Researcher: The target is a bacterial YheU family protein.

Its sequence is: MNGSREESAPPPPVEIPCDELSADALRGVVESFVLREGTDYGDREVPFEAKVEQVLRQLKRGEAQILFDPSTESVDVVVSRPAPRSGRHRGPG

The starting design, a 68-residue minibinder, is: PNVIPRIELIEDPDSVTAIATGELRGIEIREVFTVDGDDPEDLLYRAYGVAAIAFFYAVRRLARRLAQ

What is the site like?

Modeller: The target offers a hydrophobic patch that includes Val14, Ile16, Leu21, Phe68 and Val75, along with polar Ser22 and the acids Glu20, Asp24 and Glu73. The binder meets it mainly with its first helix, plus Val35 on its third strand. All structures and binding effects here come from computation rather than measurement.

Researcher: Is F33V an upgrade?

Modeller: Yes, a predicted upgrade, and it becomes the running best. Phe33, on the binder's third strand, only grazes target Glu20 and Ser22, and valine makes no lasting contact. A smaller residue that favors strands may sit more comfortably here, but the contacts don't explain the gain.

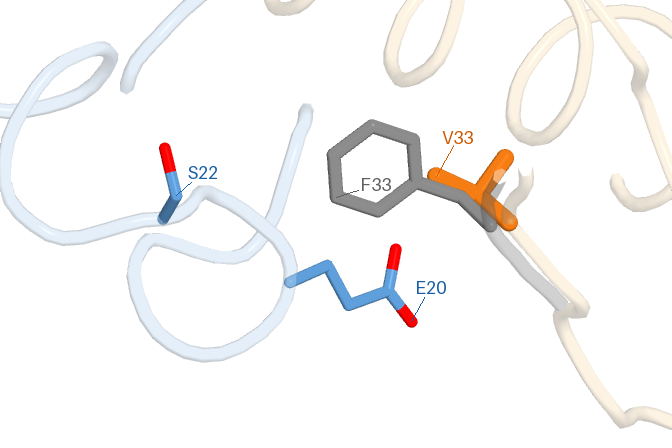
F33V is shown with the old side chain in gray, the new one in orange, and target Glu20 and Ser22 in blue. Dashes in these pictures mark polar contacts in a single prediction; the discussion ignores those that don't recur across predictions.

Researcher: Would D42V likely compromise the binder's hold on the target?

Modeller: Yes, the predicted hold weakens, so Asp42 stays. This helix residue brushes target Val14, and valine loses even that. With so little contact at stake, the loss of charge may be what matters.

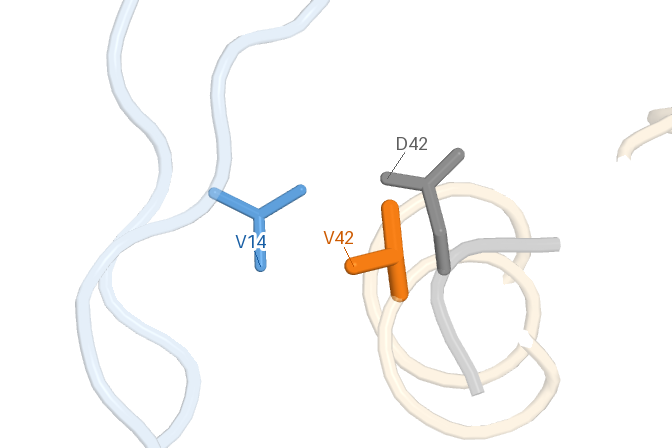
D42V is shown beside target Val14.

Researcher: Does D42E tend to improve or spoil binding?

Modeller: It is predicted to improve it greatly, and it joins F33V in the running best. Glutamate only skims target Val14, as aspartate does, so the contacts leave the gain unexplained. Perhaps it helps to keep the negative charge on a residue better suited to a helix.

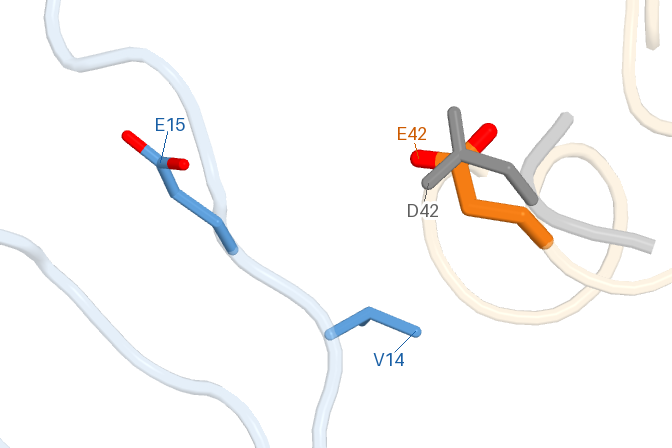
D42E is shown with target Val14 and Glu15.

Researcher: Does Y48H help or hurt?

Modeller: It hurts predicted binding badly and is dropped. Tyr48, on the binder's helix, lies against target Phe68 and Glu73 and hydrogen-bonds to the latter. Histidine keeps only Phe68, probably because it is too short to reach the acid. New contacts from binder Arg46 to target Pro17 and binder Ala52 to Phe68 don't compensate.

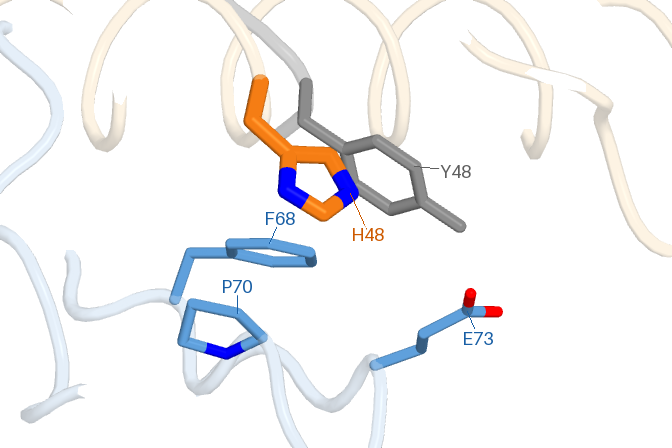
Y48H is shown with target Phe68, Pro70 and Glu73.

Researcher: Suppose G49F were present. Would this be a poorer binder?

Modeller: Yes, it is expected to be far poorer, so glycine stays. Binder Gly49 lightly touches target Ile16 and Phe68, and with phenylalanine there is no reliable placement of the binder. The helix probably passes too close to the target here to admit a ring.

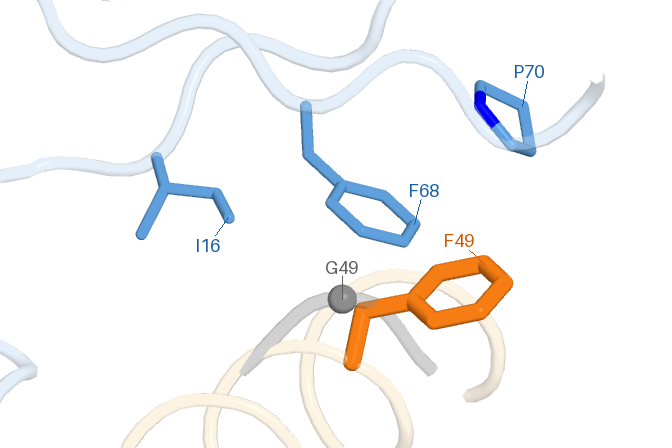
G49F is shown with target Ile16, Phe68 and Pro70.

Researcher: Could V50Y give the binder a tighter hold?

Modeller: No, the modelled hold is much looser, and valine is kept. From the binder's helix, Val50 rests against target Ile16 and Glu20. With tyrosine the bound arrangement becomes uncertain, which suggests that its long ring doesn't fit there.

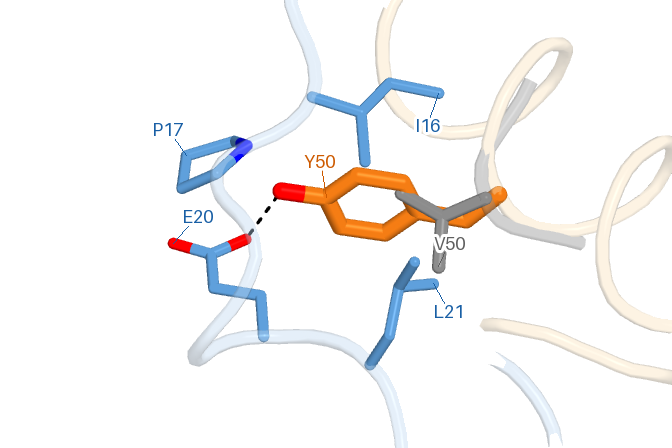
V50Y is shown with target Ile16, Pro17, Glu20 and Leu21.

Researcher: Is R61M an upgrade?

Modeller: No, a large predicted downgrade, so the running best stands. Arg61, farther along the binder's helix, forms a salt bridge with target Asp24, whereas uncharged methionine finds no stable partner. Binder Tyr57 also loses its hydrogen bond to the backbone of target Gly28, though binder Ala52 picks up target Phe68. The bridge may anchor this end of the helix.

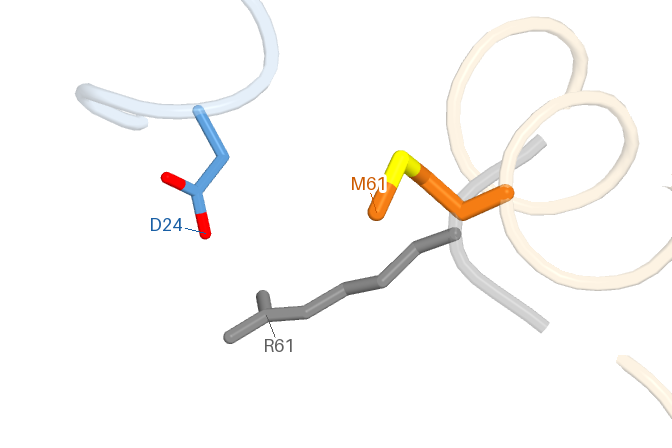
R61M is shown beside target Asp24.

Researcher: Would I53Y likely compromise the hold?

Modeller: Yes, severely in the prediction, so it is set aside. Ile53, in the middle of the binder's helix, nestles against target Leu21 and Val75. The tyrosine variant has no dependable bound structure, so a poor fit for its hydroxyl in this hydrophobic patch is only a guess.

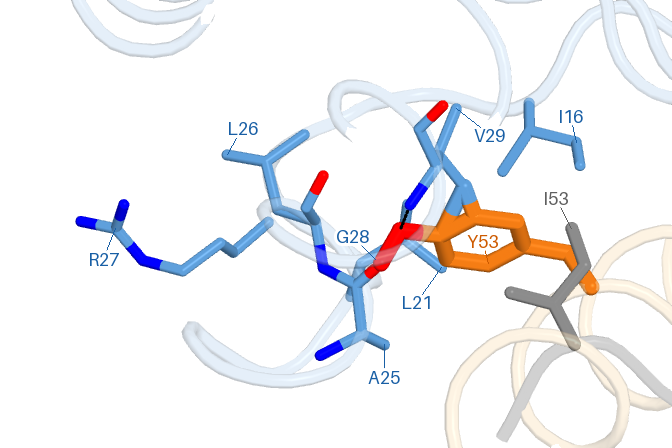
I53Y is shown among target residues including Ile16, Leu21, Ala25 and Val29.

Researcher: Does A54N tend to improve binding or spoil it?

Modeller: It tends to improve computed binding, and the running best becomes F33V/D42E/A54N. Ala54, on the binder's helix, has no persistent contact. Asparagine reaches target Leu21 and Ser22 and hydrogen-bonds to both the backbone and side chain of the serine. Its amide can donate and accept hydrogen bonds, which plausibly suits this loop.

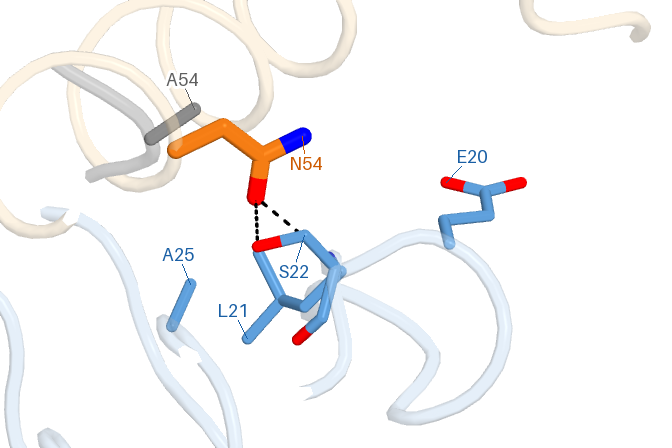
A54N is shown with target Glu20, Leu21, Ser22 and Ala25.

Researcher: Does V35A help or hurt?

Modeller: Neither, by the prediction, so valine remains. Binder Val35 leans on target Glu20, and the shorter alanine gives up that contact, which apparently contributes little.

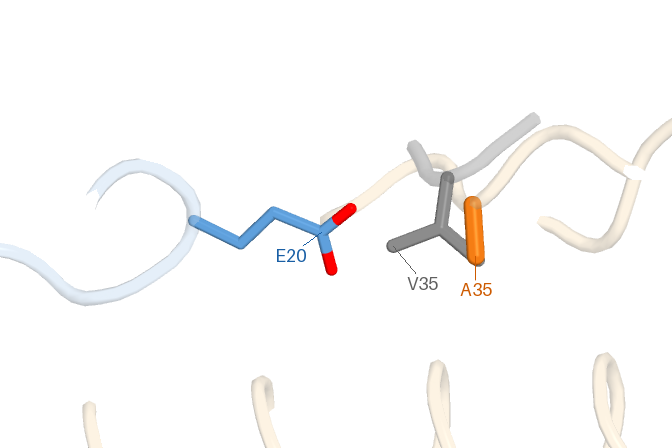
V35A is shown beside target Glu20.

Researcher: Suppose R46Y were present. Would the binder become poorer?

Modeller: Yes, much poorer as modelled, so arginine is retained. Arg46, on the binder's helix, makes a salt bridge with target Glu20. Tyrosine instead spreads over target Val14, Ile16, Pro17 and Glu20, while binder Ile53 gains contact with target Phe68. The charge pair seems to be worth more than that added packing.

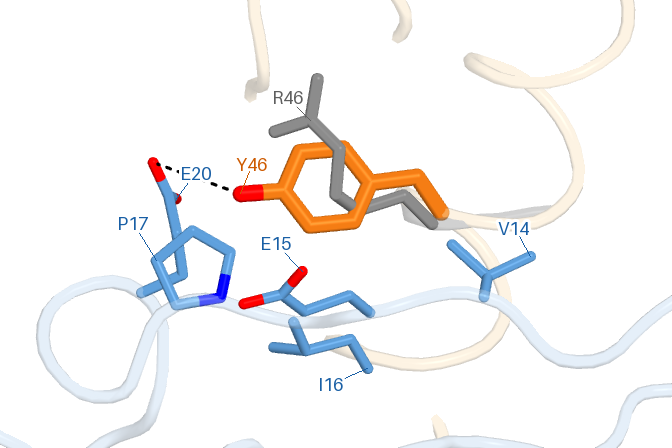
R46Y is shown with target Val14, Glu15, Ile16, Pro17 and Glu20.

Researcher: Could I53V tighten the hold?

Modeller: No, the predicted hold stays similar, and the running best keeps Ile53. Valine still meets target Leu21 and Val75, so isoleucine's extra carbon looks dispensable.

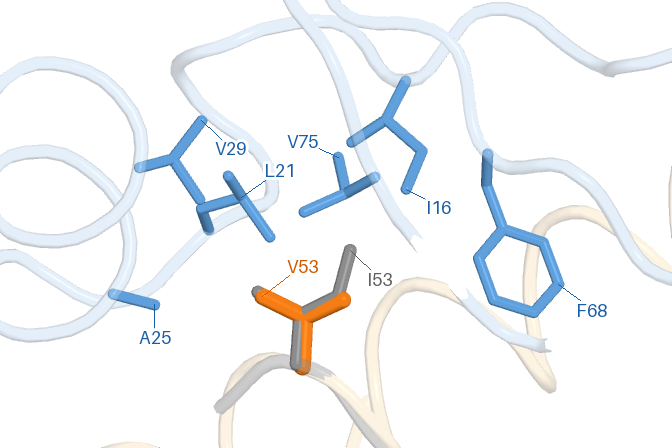
I53V is shown among target residues including Leu21, Phe68 and Val75.

Researcher: Is V50I an upgrade?

Modeller: No, more of a sidegrade in the prediction, and it isn't carried forward. Isoleucine keeps valine's contacts with target Ile16 and Glu20 and adds Leu21, but binder Asn54 loses touch with that same leucine. The two changes may cancel.

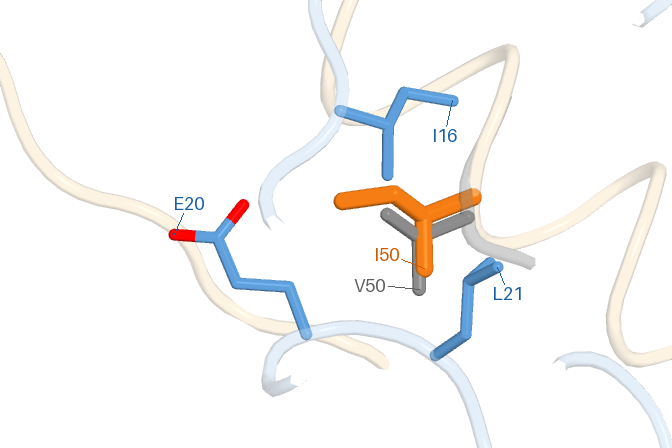
V50I is shown with target Ile16, Glu20 and Leu21.

Researcher: Would I53W likely compromise the hold?

Modeller: Unlikely; the computed hold stays about the same, and isoleucine remains. Tryptophan leaves target Leu21, keeps Val75, reaches Phe68 and Ser74, and hydrogen-bonds to the backbone of Glu73. Binder Tyr57 meanwhile loses contact with target Val29. This looks like an even trade, and it argues that size alone cannot explain the I53Y trial.

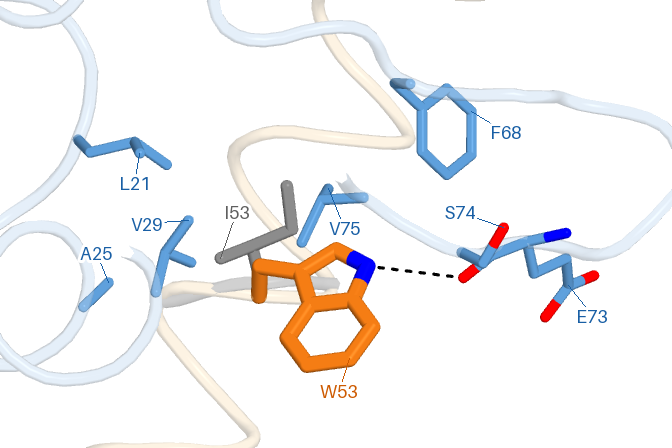
I53W is shown among target residues including Leu21, Phe68, Glu73, Ser74 and Val75.

Researcher: Does the V35R substitution tend to improve or spoil binding?

Modeller: It is predicted to spoil it badly and is dropped. Arginine keeps valine's contact with target Glu20 and adds a salt bridge and a hydrogen bond to that residue's backbone, so the contacts don't account for the loss. It might compete with binder Arg46 for the same acid.

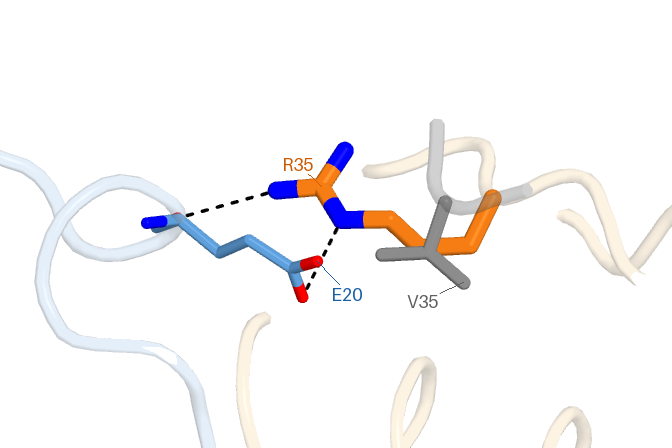
V35R is shown beside target Glu20.

Researcher: Does V35N help or hurt?

Modeller: It hurts predicted binding, so Val35 stays. Asparagine replaces valine's packing against target Glu20 with a hydrogen bond, and binder Arg46 gains contact with target Pro17. Since alanine is tolerated while arginine and asparagine are not, a polar group here may cost more in shed water than its bonds repay.

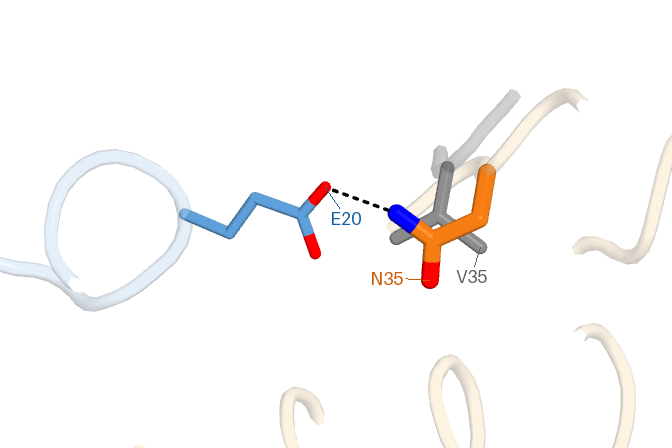
V35N is shown beside target Glu20.

Researcher: Which design is best overall?

Modeller: F33V/D42E/A54N, which is predicted to bind far better than the start and has a confidently modelled interface.

Its sequence is: PNVIPRIELIEDPDSVTAIATGELRGIEIREVVTVDGDDPEELLYRAYGVAAINFFYAVRRLARRLAQ

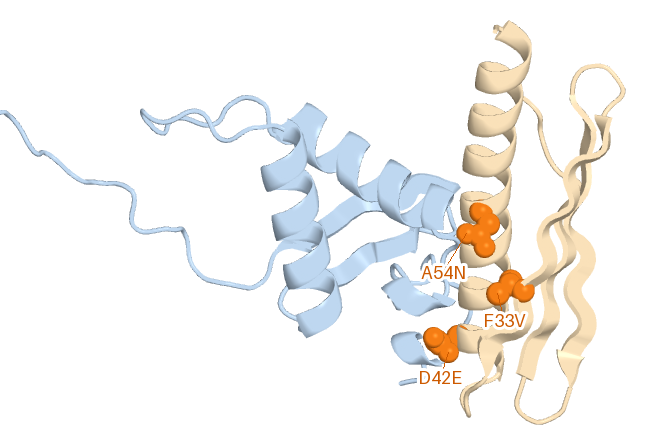
The whole final complex is shown with the target in pale blue, the binder in pale orange, and side chains that differ from the start as orange spheres.

Researcher: What does this target want from a binder?

Modeller: The predictions favor a helix with a hydrophobic middle flanked by salt bridges, from binder Arg46 to target Glu20 and from binder Arg61 to target Asp24. In the middle, they favor glycine at binder position 49, valine or isoleucine at 50, and isoleucine, valine or tryptophan at 53. Binder Tyr48 supplies a ring for target Phe68 and a hydrogen bond for Glu73, and binder Asn54 supplies an amide for target Ser22. Binder Tyr45 covers target Pro11, Val14 and Pro70, and binder Tyr57 covers target Ala25, Gly28 and Val29, though no trial varies either tyrosine.

At the binder's edges, the predictions favor glutamate at 42, valine over phenylalanine at 33, and a small nonpolar residue at 35. They disfavor the tested aromatic rings at 49 and 50, tyrosine at 53, histidine at 48, valine at 42, arginine or asparagine at 35, and giving up either salt bridge, even in exchange for more packing.